# Fitting a nanobody to an acidic, aromatic surface

A surface that mixes carboxylates with aromatic rings asks two things of a binder: polar partners for its charges and close nonpolar cover for its rings. The ankyrin repeat domain-containing protein from Helicobacter apodemus poses this problem to a nanobody (VHH). All structures and binding outcomes here come from computation rather than measurement.

Target sequence: MNFYENDCFDEKISKEELKVAIENRDNEFVIDFLEFNKHIGWNKSDFIELKECAENCNNKEIIEAINNSGLIE

Starting nanobody: QVQLQESGGGLVQPGGSLRLSCSASGSLSRISRLGWYRQALGKQRELVANIHFSGKINYIDSVKGRFTISRDNAKNMVYLQMNSLKPEDTAVYFCNARTSSFSPGVGGEDYWGQGTQVTVSS

Co-folded model of the target and the binder:
């Protein structure tokens, strides 16, 4: 249990919130999420869903980031 | 909403040091990036350093090796340690927080403090 507030590092950021960020082109936030330990506990299928979201809204930057991340191998 | 308040500015001789502090309050769970900008008289505001929620840190070239950005998540504080200060570092320094929106069609927002003056003069 964490008694201190931690903004963007809160593990409560949901898969649905990430999908909205992808759709909104908040790509800096999404790329930072992919690169750091806040995704620990997420599995490969979660990242495949994020990639599908990026494909559906033609977010090429995020498609490339996920492809280069090693998270869906 | 995010509220930011800077402190620690002042007058210092060349070669001196200052530590700027920024206290953050409000709705902090959606902050994606924290940073320091500066604005010299007659110039545009420019980035100095930022720290992403991932832990990634960036500095502009002119301050690399002299300035260090850090944060204390337990206290919701952001710091800028400024060493080896030069007259060209003279500016108003602003704390910045960028949020991510999770509402469809709503972009992220930047929040700013009021600024703190740093003057490097002999």
């Amino acid at each position: 249990m964490n008694f201190y507030e931690n903004d963007c590092f809160d593990e409560k950021i949901s898969k649905e919130e990430l999908k909205v960020a992808i759709e909104n082109r908040d790509n800096e936030f999404v790329i930072d999420f992919l690169e750091f330990n806040k995704h620990i506990g997420w599995n490969k299928s979660d990242f495949i869903e994020l990639k599908e979201c990026a494909e559906n809204c033609n977010n090429k930057e995020i498609i490339e980031a996920i492809n280069n991340s090693g998270l869906i191998e | 909403q995010v509220q930011l308040q800077e402190s620690g500015g002042g007058l210092v001789q060349p070669g001196g040091s200052l530590r700027l502090s920024c206290s953050a309050s409000g709705s902090l769970s959606r902050i994606s990036r924290l940073g320091w900008y500066r604005q010299a008289l007659g110039k545009q505001r420019e980035l100095v350093a930022n720290i992403h929620f991932s832990g990634k840190i960036n500095y502009i070239d002119s301050v690399k090796g002299r300035f260090t950005i850090s944060r204390d998540n337990a206290k919701n504080m952001v710091y800028l340690q400024m060493n080896s200060l030069k007259p060209e570092d003279t500016a108003v320094y602003f704390c910045n927080a960028r949020t991510s929106s999770f509402s469809p069609g709503v972009g992220g927002e930047d929040y700013w403090g009021q600024g703190t003056q740093v003057t490097v003069s002999s």

Numbering runs sequentially along each chain, not by an antibody scheme. Every change is to the binder, and each variant is compared with the parent sequence, the best design up to that point.

## S100D and F102Y

If the binder takes on S100D and F102Y, its engagement with the target will likely be impaired. In the parent's CDR3, S100 hydrogen-bonds to target D26 and touches F29, while F102 lies against target E17, A21 and F29. The variant has no reliable placement. Aspartate may repel D26, or the tyrosine hydroxyl may fit poorly.

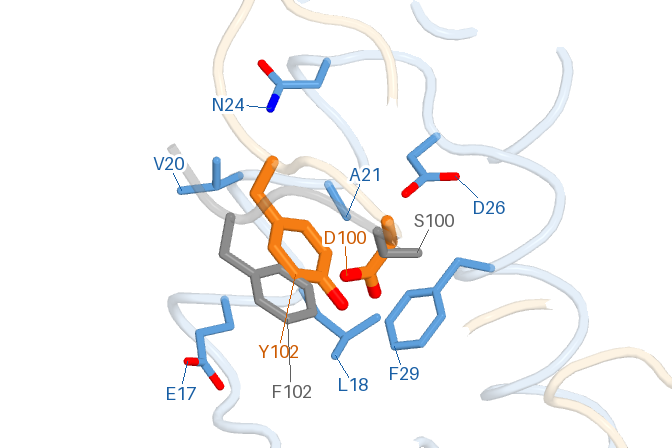
S100D and F102Y overlaid on the parent pose near target E17, A21, D26 and F29, with old side chains gray, new ones orange and target residues blue. Here and below, any dashes link polar atoms that lie close in one sampled model; the text follows the consensus of the predictions, so the two can differ.

## S103H and G105N

Between the parent sequence and the S103H/G105N variant, the better predicted binder is the parent. Both CDR3 positions originally hydrogen-bond to target N24 through their backbones, and the variant finds no dependable pose. Losing glycine's flexibility could disturb this arrangement, though the changes are not separated.

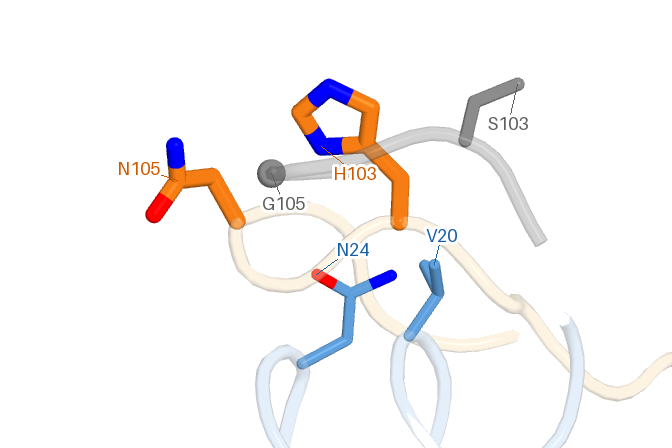
S103H and G105N overlaid on the parent pose near target V20 and N24.

## S32R and F53I

For S32R with F53I, the computed effect on binding is unfavorable. S32 in CDR1 touches target F29, and F53 in CDR2 covers target C8, F9, F29 and D32. The variant's placement is uncertain. Arginine may crowd F29, and isoleucine lacks the ring's broad face.

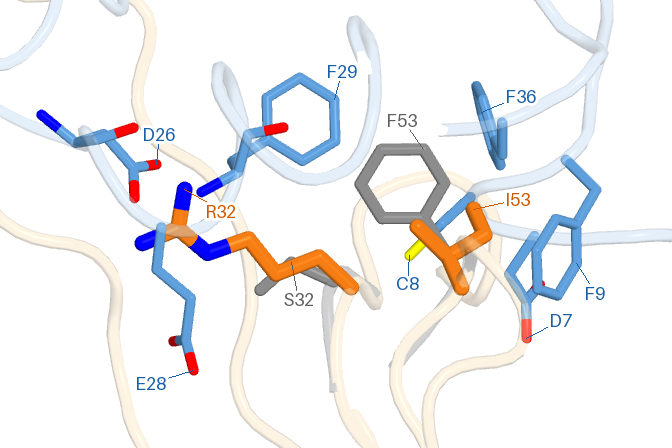
S32R and F53I overlaid on the parent pose near target F9 and F29.

## R30S and G105F

Predicted affinity after R30S and G105F stands below the parent's. Serine cannot reproduce the salt bridge from CDR1's R30 to target E17, and phenylalanine adds bulk where G105's backbone meets target N24. Either could explain why no clear pose emerges.

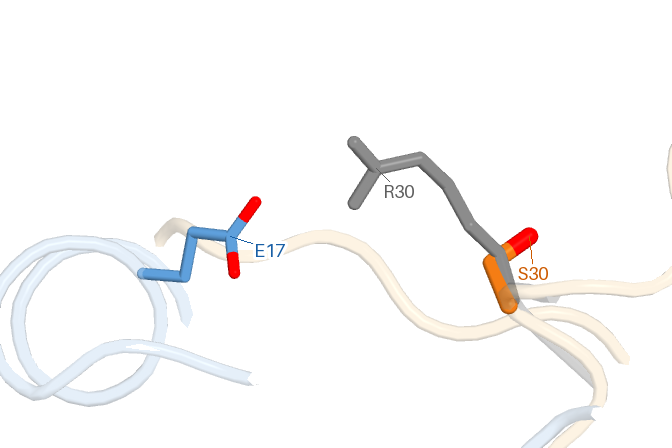
R30S overlaid on the parent pose beside target E17.

## I31N and S100R

With I31N and S100R, engagement will likely weaken. I31 in CDR1 only grazes target D7 and C8, while S100 sits against target D26 and F29. No trustworthy pose results. Arginine complements D26 in charge but may be too large, and I31 may help shape its loop.

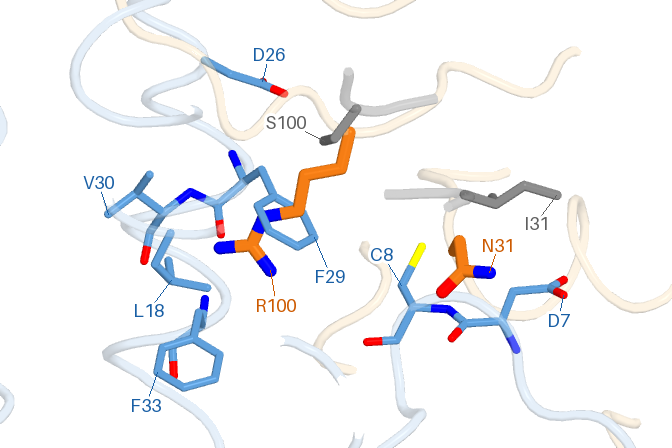
I31N and S100R overlaid on the parent pose near target D7, C8, D26 and F29.

## R98S

The model prefers the parent sequence to the R98S variant, which it cannot place reliably. R98 in CDR3 has no steady target contact in the parent, so contacts do not explain this. It may support the loop or supply useful positive charge near an acidic surface.

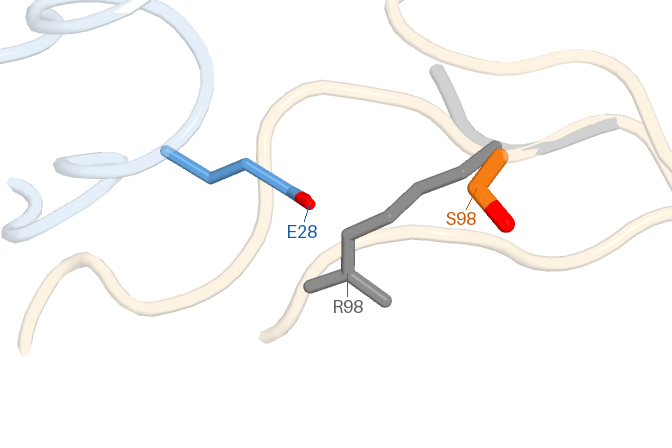
R98S overlaid on the parent pose near target E28.

## S32R and G105W

The predicted verdict on S32R with G105W is unfavorable. Large side chains replace small residues beside target F29 and N24, respectively, and the binding mode becomes uncertain. Crowding is plausible at either position.

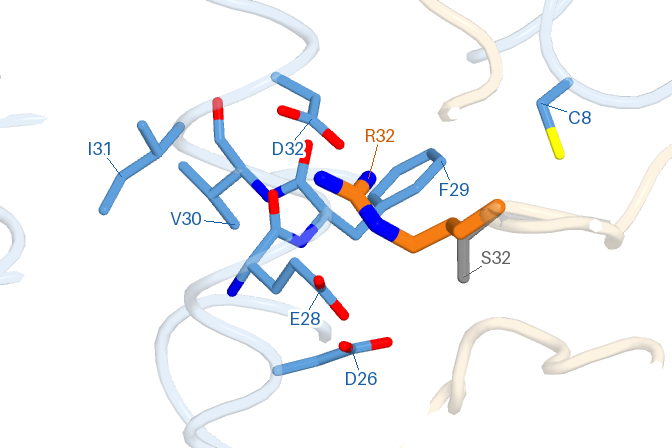
S32R overlaid on the parent pose near target D26, E28, F29 and D32.

## S29R and S32N

After S29R and S32N, computed affinity falls below the parent's. In CDR1, S29 just brushes target D7 and C8, and S32 meets target F29. The variant lacks a convincing pose, perhaps because these positions have little spare room.

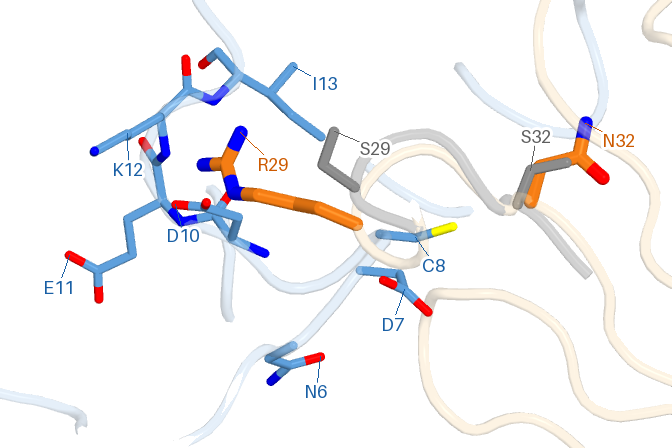
S29R and S32N overlaid on the parent pose near target D7, C8 and D10.

## S100A

S100A alone is expected to impair engagement. Alanine removes the hydroxyl that hydrogen-bonds to target D26, beside F29, and the complex is no longer well defined. That bond appears useful in this parent's loop arrangement.

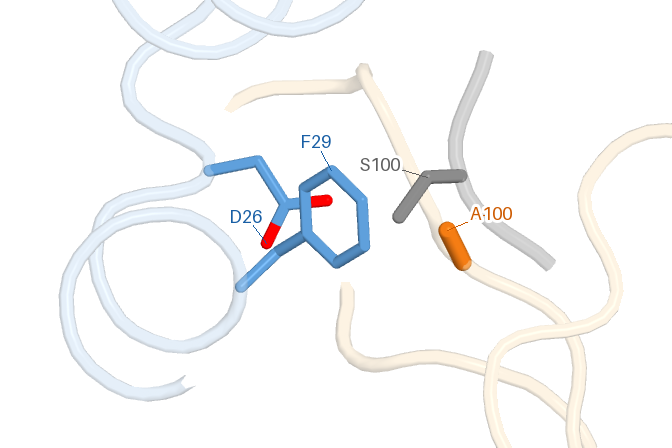
S100A beside target D26 and F29.

## G55T and P104A

Of the parent and the G55T/P104A variant, the parent is predicted to bind better. G55 in CDR2 has no consistent target contact, and P104 in CDR3 rests on target V20. The variant's pose is unresolved. Both changes alter backbone preferences, so either loop might lose its shape.

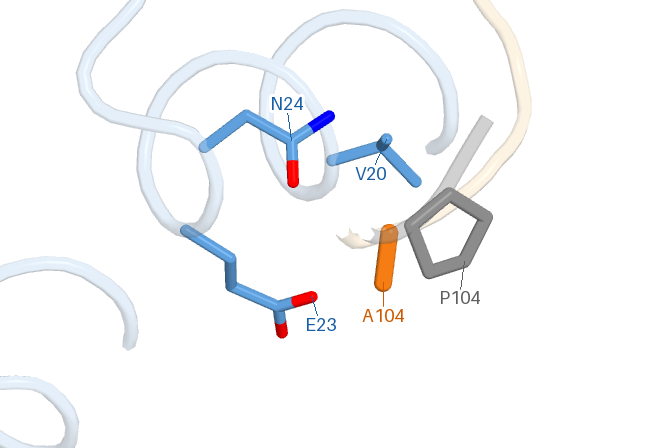
P104A near target V20, E23 and N24.

## L28Q

The computed effect of L28Q is favorable. L28 in CDR1 touches target D7, whereas glutamine makes no lasting contact. The pose shifts: binder N73 reaches target F9, and binder P104 leaves target V20. Removing a nonpolar group from beside a carboxylate may help, though the contacts give no direct explanation. L28Q is carried forward.

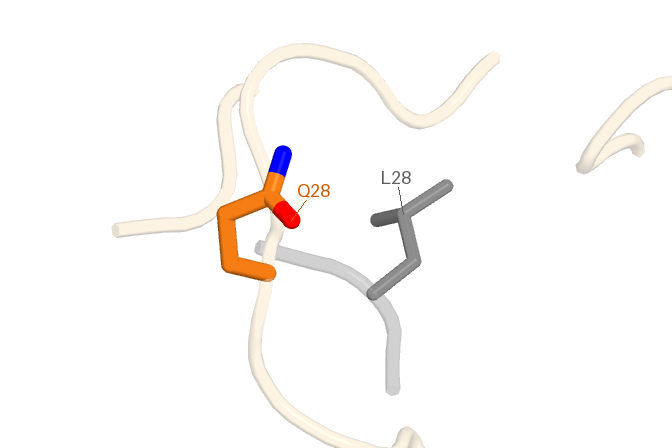
L28Q with the old binder overlaid on the new pose and no target residue near enough to draw.

## F102L and G108A

Predicted affinity after F102L and G108A stands above the parent's. Of the ring's former partners, target E17, A21 and F29, leucine keeps only E17. A108 in CDR3 grazes target D26, where glycine had no steady contact.

The pose moves, and binder R30 gains hydrogen bonds to the backbone of target D10 and K12 and closer contact with E17. Binder F53 loses target F9, D32 and F33. The smaller leucine may permit this resettling, but neither change is isolated. Both are kept.

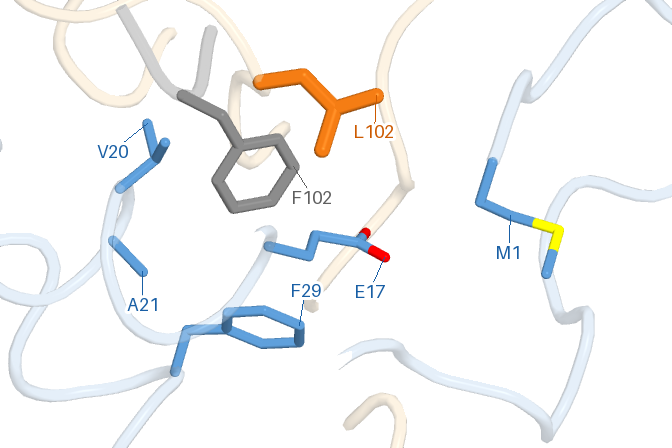
F102L near target E17, A21 and F29.

## R30G and S100A

With R30G and S100A, engagement will likely be severely impaired, and no credible pose remains. R30 in the parent bonds to the backbone of target D10 and K12, lies along I13 and F29, and pairs with E17. Glycine can replace none of this side-chain chemistry, while alanine forfeits the bond to target D26.

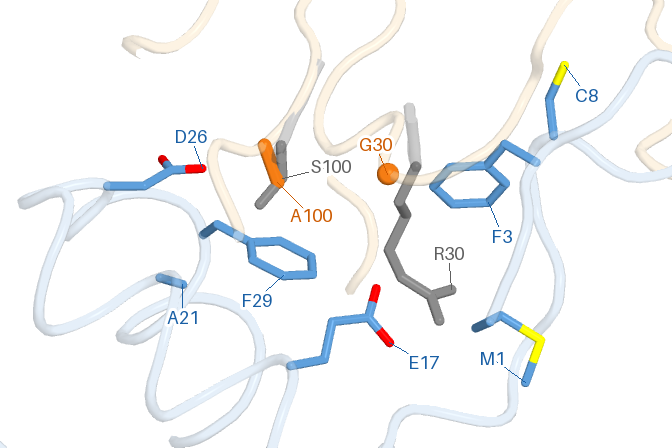
R30G and S100A overlaid on the parent pose near target E17, D26 and F29.

## S100A and G107P

Between the parent and the S100A/G107P variant, the variant is by far the better predicted binder. A100 keeps contact with target F29 but loses the hydrogen bond to D26. Position 107 in CDR3 has no steady target contact as either glycine or proline.

In the shifted pose, binder S101 hydrogen-bonds to target N24 and, through its backbone, to D26. Binder F53 regains target F9, while binder R30 gives up its D10 bond and some nonpolar contact. Proline may organize the loop so that S101 takes over from S100. That would reconcile this result with the earlier loss from S100A, although the parent has also changed since. Both changes are carried forward.

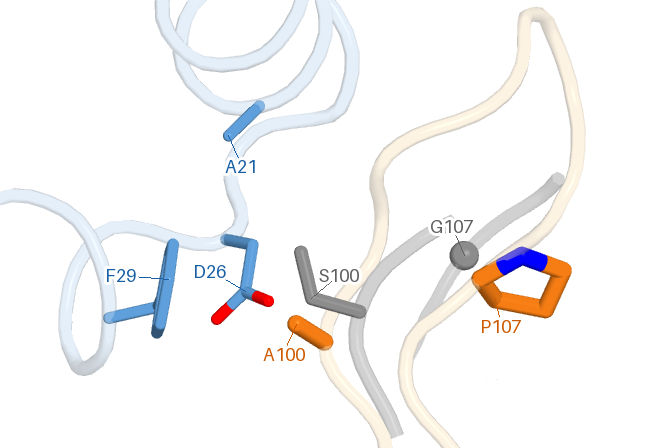
S100A and G107P with target A21, D26 and F29.

## R30K and K56R

For R30K with K56R, the prediction is strongly unfavorable. R30 engages target E17, I13 and the K12 backbone, and K56 in CDR2 lies against target F36. Charge is conserved, yet the variant cannot be placed with confidence. Lysine may be unable to match arginine's reach and multiple hydrogen bonds, though K56R could also be responsible.

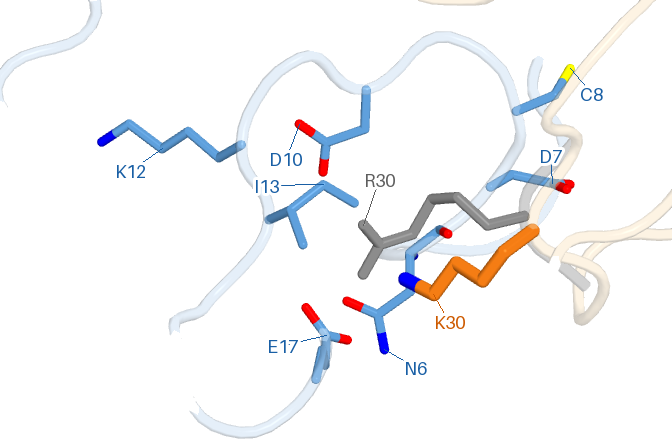
R30K overlaid on the parent pose near target K12, I13 and E17.

## S103I

Computed affinity after S103I is about level with the parent's. The hydrogen bond to target N24 survives, consistent with its use of the binder's backbone. Binder H52 gains contact with target E28, while binder R98 loses its salt bridge to that residue. The parent is retained.

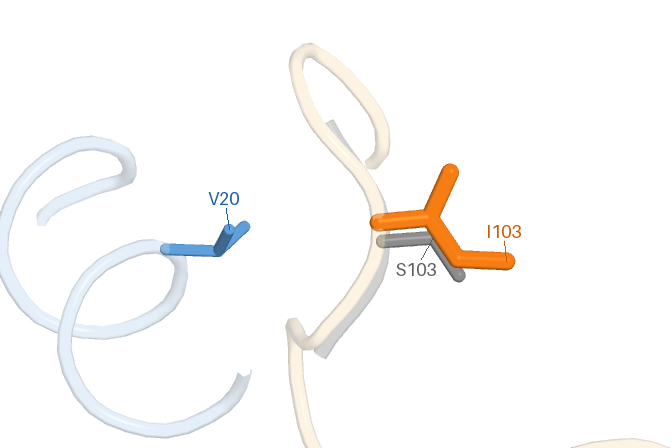
S103I beside target V20.

## S32V and H52N

If the binder takes on S32V and H52N, its engagement will likely be greatly impaired. Valine still meets target F29, but N52 in CDR2 hardly reaches target D32, which histidine contacts. Binder S54 loses both side-chain and backbone hydrogen bonds to D32, and binder R98 loses close contact with target E28. Either change could displace CDR2 from D32, so the parent stands.

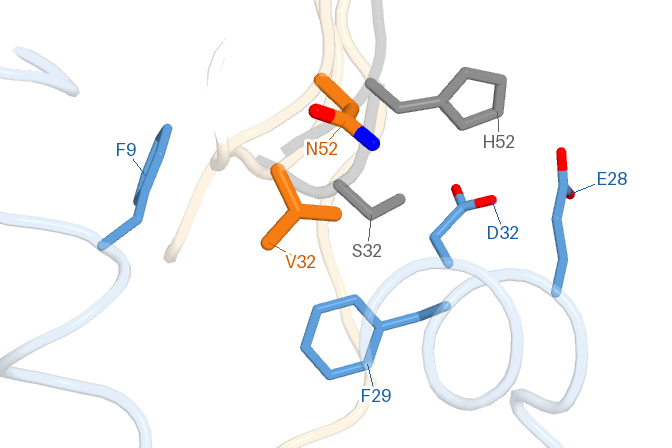
S32V and H52N near target F9, E28, F29 and D32.

## The resulting design

The best design carries L28Q, S100A, F102L, G107P and G108A. It is predicted to bind far better than the start, with a confidently modelled interface.

Final sequence: QVQLQESGGGLVQPGGSLRLSCSASGSQSRISRLGWYRQALGKQRELVANIHFSGKINYIDSVKGRFTISRDNAKNMVYLQMNSLKPEDTAVYFCNARTASLSPGVPAEDYWGQGTQVTVSS

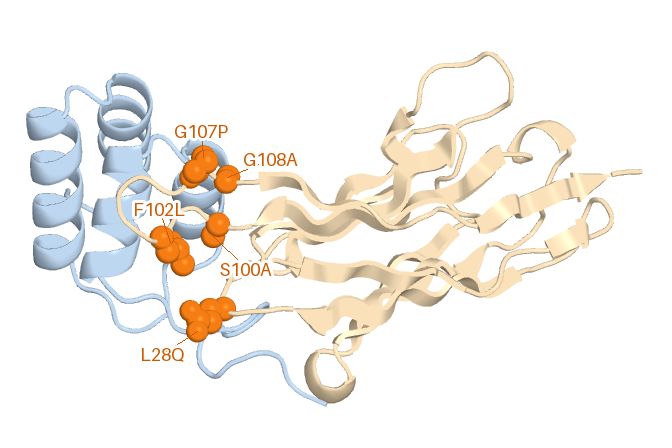
The final complex, with the target pale blue, the binder pale orange and changed side chains as orange spheres.

## What the target asks of a binder

The predictions favor arginines facing the acidic groups: binder R30 at target E17, R33 at E28, and R98 at D26 and E28. They also favor hydrogen bonds from binder S54 to target D32, with H52 alongside, and from binder S101 to target N24 and D26. Binder position 103 reaches N24 through its backbone and tolerates serine or isoleucine.

In the final model, binder F53 covers target F9, I13 and F29, with binder S32, A100 and L102 also surrounding F29. Binder K56 meets target F36, and binder P104 meets target V20. Away from direct contact, the predictions favor binder Q28 and, together with A100, P107.

They discourage replacing binder R30 or R98, enlarging positions 32 or 105, placing charge at 100, and removing a hydrogen bond to target D26 without a substitute. Most of these cautions come from paired changes, so assigning them to single positions remains an inference.